# Shaping a nanobody to an ankyrin repeat protein

A tryptophan on a strand of the target offers its broad, flat ring to an approaching binder. A second tryptophan sits on the adjoining loop, and histidines and lysines line the rest of the site. The target is an ankyrin repeat domain-containing protein from Bacteroidota, possibly just one domain of it, and the binder is a 117-residue nanobody.

Target: MQPRPQKGPPLDKELVKEFVTIAHSDFDKVKAMLKETPDLLNACYSWTDWDWEDAIGAAGHMGSRDMAIYLLDQGARPTIHVAAMLGQIGVVRSFIDDLPQMKNALGPHKLSLMHHAKKGGSYSKAVVNYLLSAGIKA

Starting nanobody: QVQLQESGGGLVQAGGSLRLSCAASGSISSILFLGWYRQAPGKQRELVAVIIDDSTSYADSVKGRFTISRDNAKNTVYLQMDSLRPEDTAVYYCNAIDPRDDGEEYWGQGTQVTVSS

Predicted starting complex, target first:
């Protein structure tokens, strides 16, 4: 007879804060912390009443292409903002076609969709051009 | 809009220390994201350190040697650089994301750090 799965306590808020923080700069530590605590993958930290962030969000606004791809491969929840940074033009168009308000949606730290597109460099040039054609400020 | 001005750069021998300051033109108390980047000749600008509210993270190349901090009362961000190496030679830029301007990213003009062996 197998025991029922047991609900553990919520993840420690300071551990989540640490994980989201190091996702801005430290790819090796992101990998190490996920190996030890896989449930950090989609954990979200509230910096203040208007600013919440997860690791994929940090990778997105920092332009950390390899970290973003790694997190997505691990099952991180994608956003229009990460797609814009990665140059995933089909995803960005689909969001805006069905949800036109998303062109004004803000990511972590209230950073714009255009900010994320620019952080993708040459990979996201098509997304930058698309957003400009849609009337979004450079 | 916040304006940022770096200072404290200069010539220093390997193993030495420098403290960079970044003075903001206005209050930084509401600014969550502050950072230091650097750019060496012929290279891309790279992240050195970030402070988000009171939480810090560092690039691998500077861990244990550099410390970012902020003083909201003085509207200043600092980078304490210890055990400097010639490969730390670069122009150092401070950076802020100001939510009052739709999360605009702001940069200083930079300060040169040169580490001689």
């Amino acid at each position: 007879m197998q025991p029922r799965p047991q609900k553990g306590p919520p993840l420690d808020k300071e551990l989540v804060k640490e994980f989201v923080t190091i996702a801005h700069s430290d790819f090796d530590k992101v990998k190490a912390m996920l190996k030890e605590t896989p449930d950090l993958l989609n954990a979200c930290y509230s910096w203040t009443d208007w600013d919440w962030e997860d690791a994929i969000g940090a990778a997105g606004h920092m332009g950390s292409r390899d970290m973003a791809i790694y997190l997505l491969d691990q099952g991180a929840r994608p956003t229009i903002h990460v797609a814009a940074m990665l140059g995933q033009i089909g995803v960005v168009r689909s969001f805006i076609d069905d949800l036109p308000q998303m062109k004004n949606a803000l990511g972590p730290h209230k950073l714009s969709l255009m900010h994320h597109a620019k952080k993708g460099g040459s990979y996201s040039k098509a997304v930058v051009n698309y957003l400009l054609s849609a009337g979004i400020k450079a | 809009q916040v304006q940022l001005q770096e200072s404290g750069g200069g010539l220093v021998q390997a193993g030495g220390s420098l403290r960079l300051s970044c003075a903001a033109s206005g209050s930084i108390s509401s600014i969550l994201f502050l950072g230091w980047y650097r750019q060496a000749p012929g290279k891309q600008r790279e992240l050195v350190a970030v402070i988000i509210d009171d939480s810090t993270s560092y690039a691998d190349s500077v861990k244990g040697r550099f410390t970012i901090s902020r003083d909201n009362a003085k509207n200043t961000v600092y980078l304490q650089m210890d055990s400097l190496r010639p490969e730390d030679t670069a122009v150092y830029y401070c950076n802020a994301i100001d939510p009052r301007d739709d999360g605009e990213e702001y940069w200083g003009q930079g300060t040169q750090v040169t580490v001689s062996s």

All structures and binding effects here are computational predictions, with no experimental measurements behind them. Residues are numbered sequentially along each chain, without an antibody numbering scheme.

That first tryptophan is the target's W47. The nanobody's CDR2 loop lies against it and the helix bearing K17, T21 and H24, while CDR1 and CDR3 meet the target's W50 and neighboring parts of the site. Each design mutates the parent, meaning the best nanobody so far, and is compared with it.

## 1. A59Q + I97M + P99W

In CDR2, A59 grazes the target's S25. In CDR3, I97 rests on the target's H109 and L111, and P99 on its W50. Here the three mutations lower predicted binding.

Q59 finds no lasting partner, M97 keeps only L111, and W99 trades W50 for a faint touch on H109. The nanobody shifts, gaining hydrogen bonds from its D102 to the target's S112 but losing packing on D51, H61 and M62. Tryptophan may be too large for the proline's place.

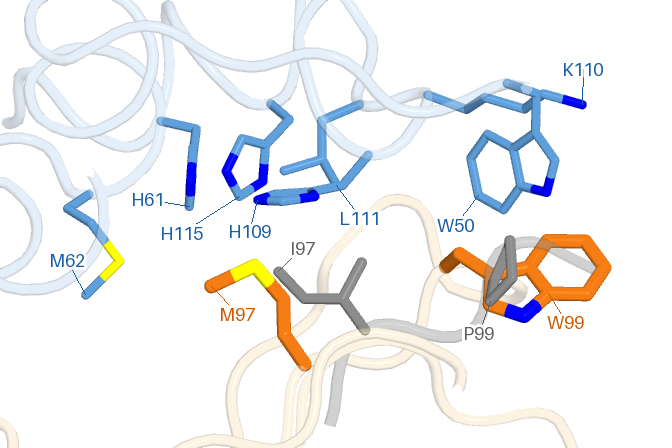
I97M and P99W near the target's W50, H109 and L111, with old side chains gray, new ones orange and target residues blue. These views use one predicted model apiece and draw its polar contacts as dashes; the description keeps to bonds found in a majority of the models.

## 2. D54E + S57L + P99W

CDR2's D54 forms a salt bridge with the target's K17, and S57 sits against T21 and I22 while hydrogen bonding to S25. P99 lies on W50. With these mutations, predicted affinity drops sharply.

The model cannot place the nanobody reliably, so there are no new contacts to read. Glutamate preserves the charge at 54, which makes the added bulk at 57 and 99 the likelier trouble.

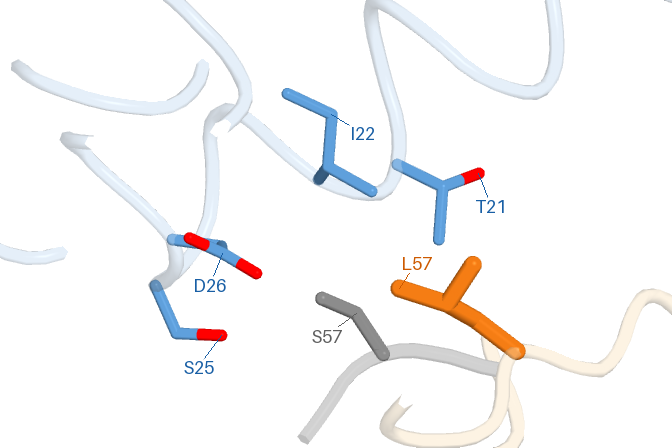
S57L beside the target's T21, I22, S25 and D26.

## 3. F33S + G103M

F33, in CDR1, lies against the target's H24, H61 and M62, while CDR3's G103 brushes K110 and L111. In this variant, modelled recognition of the target is much poorer.

No dependable binding arrangement emerges. Serine may be too short to reach the histidines, and replacing glycine may restrict the shapes CDR3 can adopt.

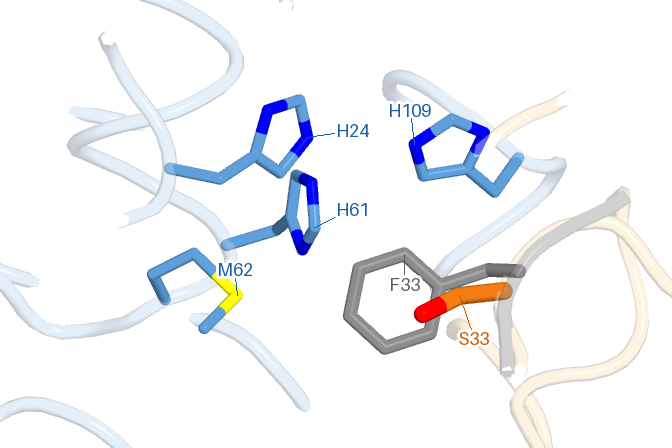
F33S laid onto the parent's pose, near the target's H24, H61, M62 and H109.

## 4. I52Y + P99Y + G103W

CDR2's I52 nestles against the target's H24 and W47, P99 covers W50, and G103 skims the K110 loop. These mutations are expected to render the nanobody far less potent at binding than the parent.

Its position on the target becomes uncertain. Aromatic rings can stack well on tryptophan and histidine, but they need room, which these compact positions may lack.

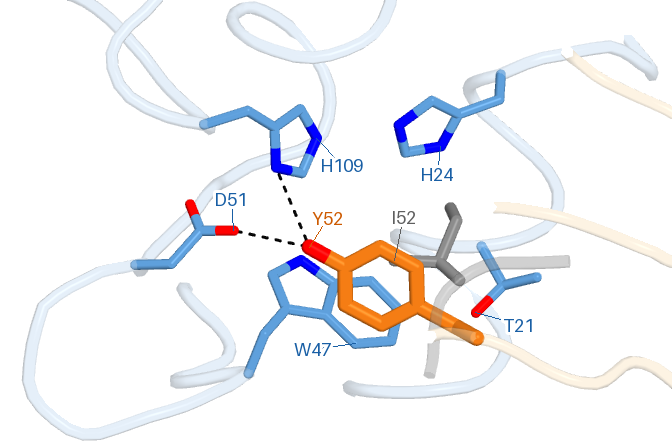
I52Y with the target's T21, H24, W47, D51 and H109.

## 5. S55F + G103T + E105G

CDR2's S55 touches the target's W47 and T21, hydrogen bonding to the latter. G103 sits at the edge of contact, and CDR3's E105 leans on the target's H115 and pairs with K119. This combination is predicted to bind much more loosely.

The complex has no well-defined arrangement. Phenylalanine cannot make serine's hydrogen bond and glycine cannot make a salt bridge, so both ends of the interface probably suffer.

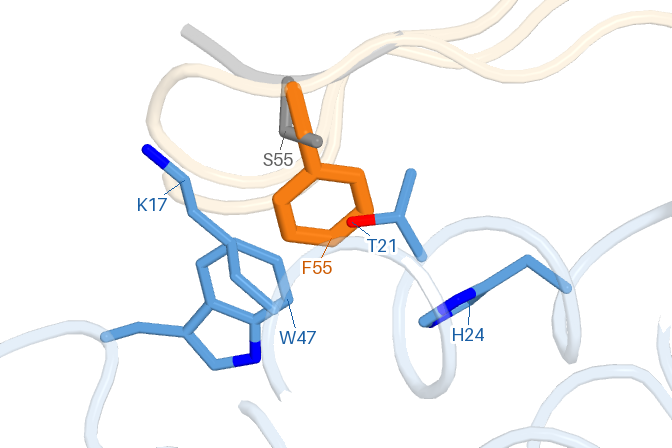
S55F laid onto the parent's pose, among the target's K17, T21, H24 and W47.

## 6. S55Y + Y58F

S55 sits between the target's T21 and W47, and Y58, also in CDR2, hydrogen bonds to S25 through its backbone. For this pair, the model expects binding to fall steeply.

The prediction does not settle on a placement. Y58F removes only a hydroxyl that the backbone bond does not use, so suspicion falls on the large ring at 55.

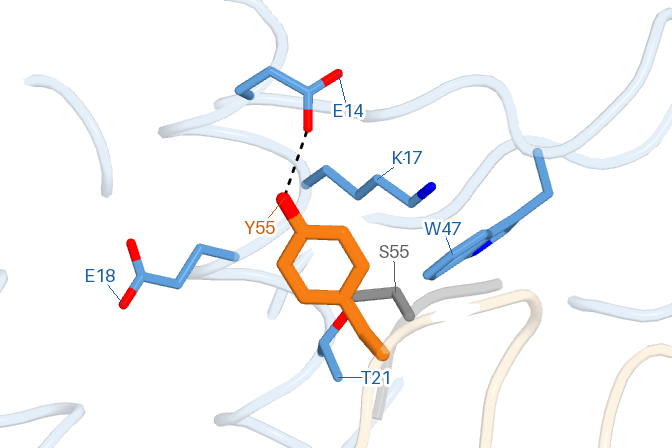
S55Y near the target's K17, E18, T21 and W47.

## 7. D53Q + S57N

CDR2's D53 just reaches the target's W47, while S57 contacts T21, I22 and S25. Here the mutations greatly lower predicted binding.

Q53 lies on W47 and hydrogen bonds to its backbone, and N57 keeps I22 and the bond to S25. But T21 slips away from position 57, and the nanobody's L47, Y58 and I97 lose contact with the target's M62, S25 and H109, respectively. The local gain seems to come at the cost of the wider fit.

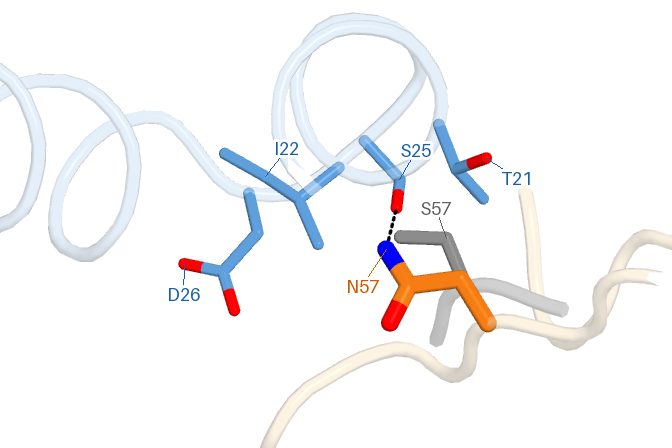
S57N beside the target's T21, I22, S25 and D26.

## 8. L32A + F33Y + E105W

CDR1's L32 covers the target's W50 and D51, F33 meets H24, H61 and M62, and E105 pairs with K119. With these mutations, affinity is expected to decrease a great deal.

No trustworthy complex results. Alanine offers less surface to W50, tyrosine may crowd the histidines, and tryptophan gives up the charge that suits K119. Any of these could contribute.

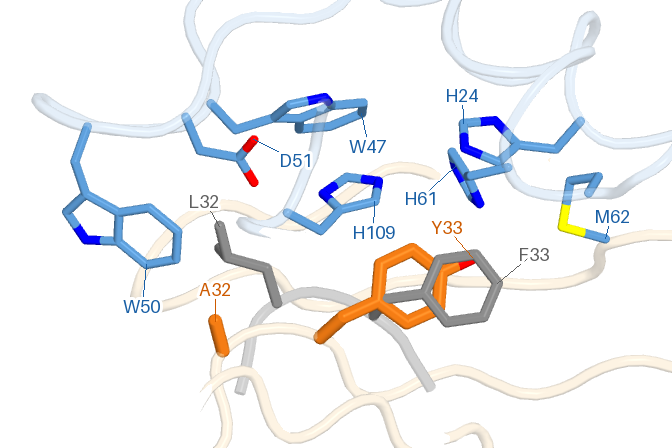
F33Y and L32A near the target's H24, W50, D51, H61 and M62.

## 9. F33W + S57P + I97V

F33 faces the target's H24, H61 and M62, S57 bonds to S25, and I97 touches H109 and L111. In this variant, predicted recognition is far poorer.

The model is again unsure where the nanobody sits. A larger ring may not fit at 33, and proline, which constrains the backbone and lacks an amide hydrogen, may distort CDR2.

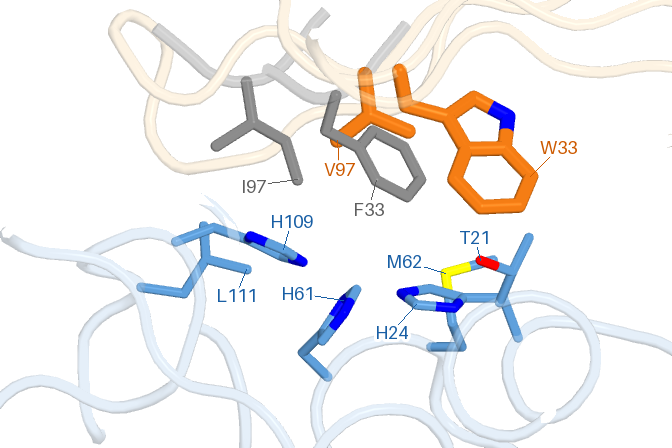
F33W and I97V with the target's H24, H61, M62, H109 and L111.

## 10. L32I + F33Q + S57A

L32 lies on the target's W50 and D51, F33 on H24, H61 and M62, and S57 on T21, I22 and S25. These mutations are predicted to render the nanobody more potent at binding, and it becomes the parent.

Q33 hydrogen bonds to both H24 and H109, I32 rests on H109, and A57 keeps T21. The nanobody's D53 and P99 gain packing on W47 and K110, respectively, while I97 leaves H109. Glutamine's amide can both donate and accept hydrogen bonds, a plausible match for two histidines, though its share of the gain cannot be separated from the other mutations.

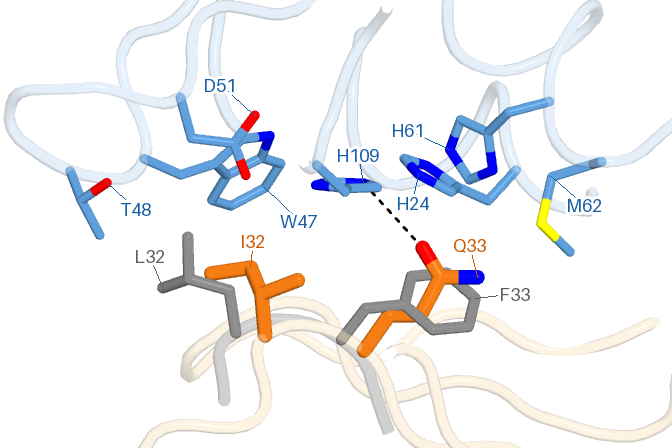
F33Q and L32I among the target's H24, W47, D51, H61 and H109.

## 11. I97L + E104A

I97 now touches only the target's L111, and CDR3's E104 has no consistent partner. This pair is predicted to bind more tightly, and both mutations carry forward.

L97 stays on L111, and A104 grazes it. Over in CDR1, I32 gains the target's W47 and T48, and Q33 settles against H109. Nonpolar side chains suit a leucine neighbor, and a small adjustment in CDR3 may let CDR1 seat better.

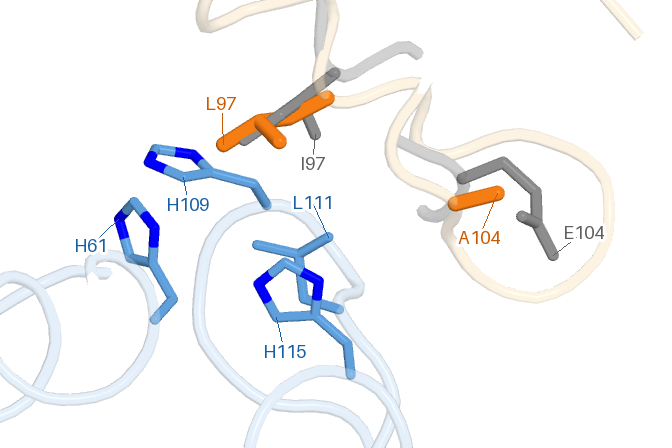
I97L and E104A near the target's H61, H109, L111 and H115.

## 12. A57P + Y58D + E105R

A57 rests on the target's T21, Y58's backbone bonds to S25, and E105 meets H115 and K119. For these mutations, the model expects binding to fall a long way.

It finds no convincing placement. Arginine puts a positive charge by the target's K119, aspartate adds a negative one near its D26, and proline may again strain CDR2.

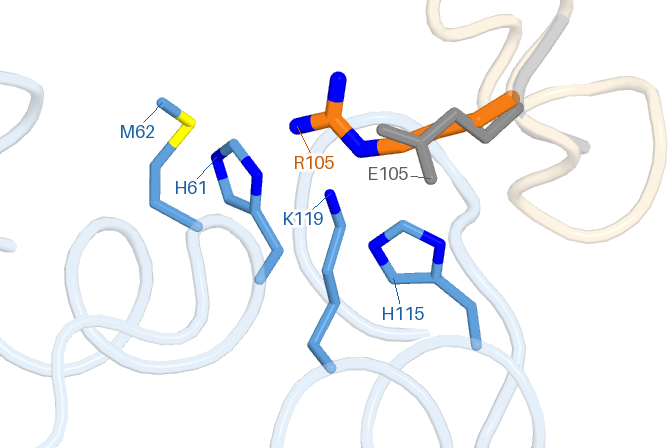
E105R laid onto the parent's pose, near the target's H115 and K119.

## 13. Q33A + S55L + A57S

Q33 links the target's H24 and H109, S55 touches T21 and W47, and A57 touches T21. Here the mutations sharply lower predicted binding.

The arrangement of the complex is unresolved. Serine at 57 was accommodated in the starting nanobody, so the likelier causes are the loss of Q33's amide and the extra bulk at 55.

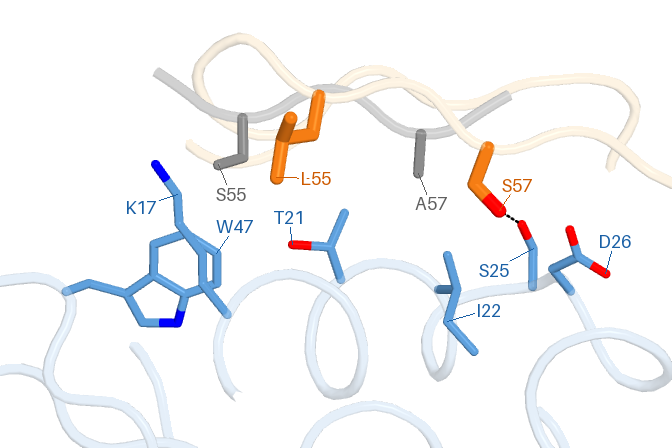
S55L and A57S beside the target's T21, I22, S25 and W47.

## 14. S30D + Y58K + R100E

CDR1's S30 brushes the target's W50, Y58 bonds to S25 through its backbone, and CDR3's R100 has no regular contact. With these mutations, predicted affinity increases, making this the new parent.

D30 and K58 keep their predecessors' contacts, and E100 remains unpaired. The gains appear elsewhere: G103's backbone hydrogen bonds to the target's S112, and E105 packs against K119. Reversing the charge at 100 might help CDR3 approach the target's lysines, but the mutated residues' own contacts do not explain the result.

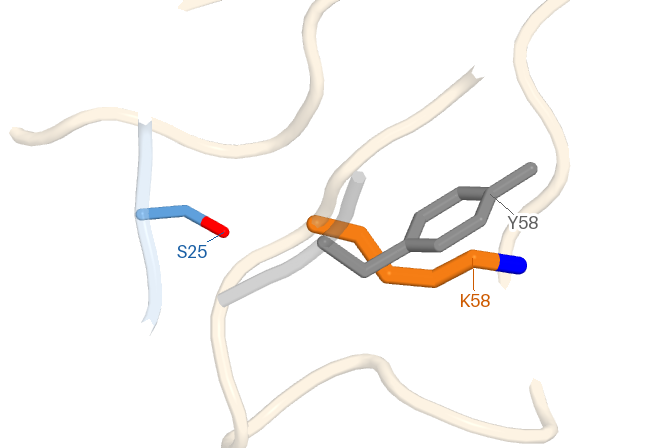
Y58K next to the target's S25.

## 15. D54G + P99L + A104G

D54 pairs with the target's K17, P99 lies on W50 and K110, and A104 skims L111 and H115. In this variant, computed recognition is much poorer.

Neither glycine holds a contact, and L99 keeps only W50. I32 loses W50, S55 loses W47, and Q33 loses its bond to H109, while the nanobody's D60 presses against the target's like-charged D28. Removing a salt bridge while making both loops more flexible probably loosens the whole fit.

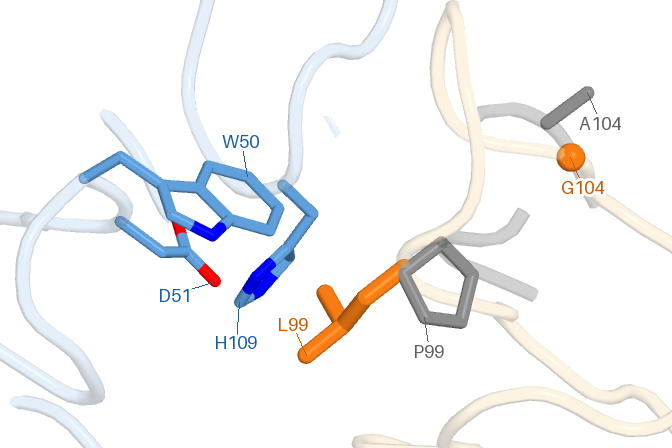
P99L and A104G near the target's W50, D51 and H109, with the parent laid onto the new pose.

## 16. D53R + S55Q + E105Y

D53 rests on the target's W47, S55 on T21 and W47, and E105 on H115 and K119. These mutations are expected to render the nanobody far less potent at binding.

R53 keeps W47 and forms a salt bridge with the target's D51, and Q55 extends to K17. However, Y105 retains only H115, I32 leaves W47, and Q33 loses its bonds to both histidines. The longer CDR2 side chains may displace CDR1, and the new contacts apparently cannot repay the losses.

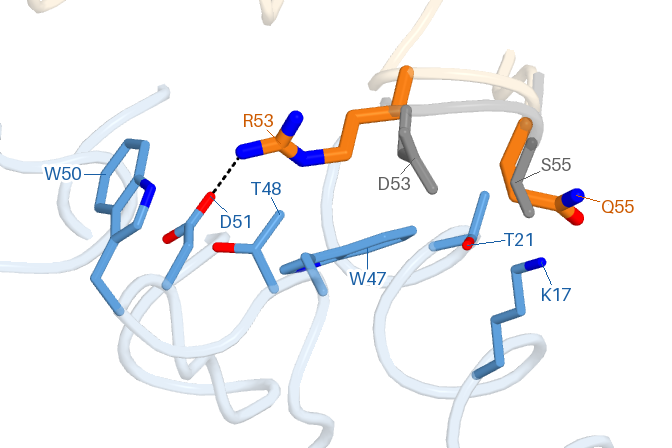
S55Q and D53R among the target's K17, T21, W47 and D51.

## What this target wants

The best nanobody is design 14, carrying S30D + L32I + F33Q + S57A + Y58K + I97L + R100E + E104A. It has a confidently modelled interface and is predicted to bind far better than the starting sequence.

Final nanobody: QVQLQESGGGLVQAGGSLRLSCAASGSISDIIQLGWYRQAPGKQRELVAVIIDDSTAKADSVKGRFTISRDNAKNTVYLQMDSLRPEDTAVYYCNALDPEDDGAEYWGQGTQVTVSS

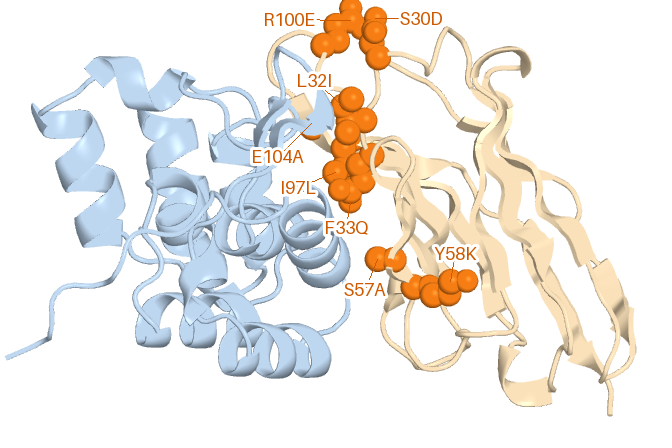
The final complex, with the target pale blue, the nanobody pale orange and side chains that differ from the start as orange spheres.

Because the mutations came in groups, the preferences at single positions are inferences. At the center, the predictions favor glutamine at nanobody position 33, hydrogen bonding to the target's H24 and H109. Around it they favor moderate nonpolar side chains: I32 and I52 against the target's W47, L97 against L111, P99 against W50, and framework L47 against M62.

Toward the edges, they favor complementary charges, with the nanobody's D54, K63 and E105 pairing with the target's K17, D26 and K119, respectively. Positions 55 and 57 do best small, as serine and alanine against the target's T21. The backbones of K58 and G103 supply hydrogen bonds to the target's S25 and S112.

The predictions argue against large side chains at 55, 57 and 99, proline at 57, and either a tiny residue or an enlarged ring at 33. They also disfavor replacing G103 or giving up the acids at 54 and 105. Even an attractive new contact is best avoided if it unseats the rest of the interface.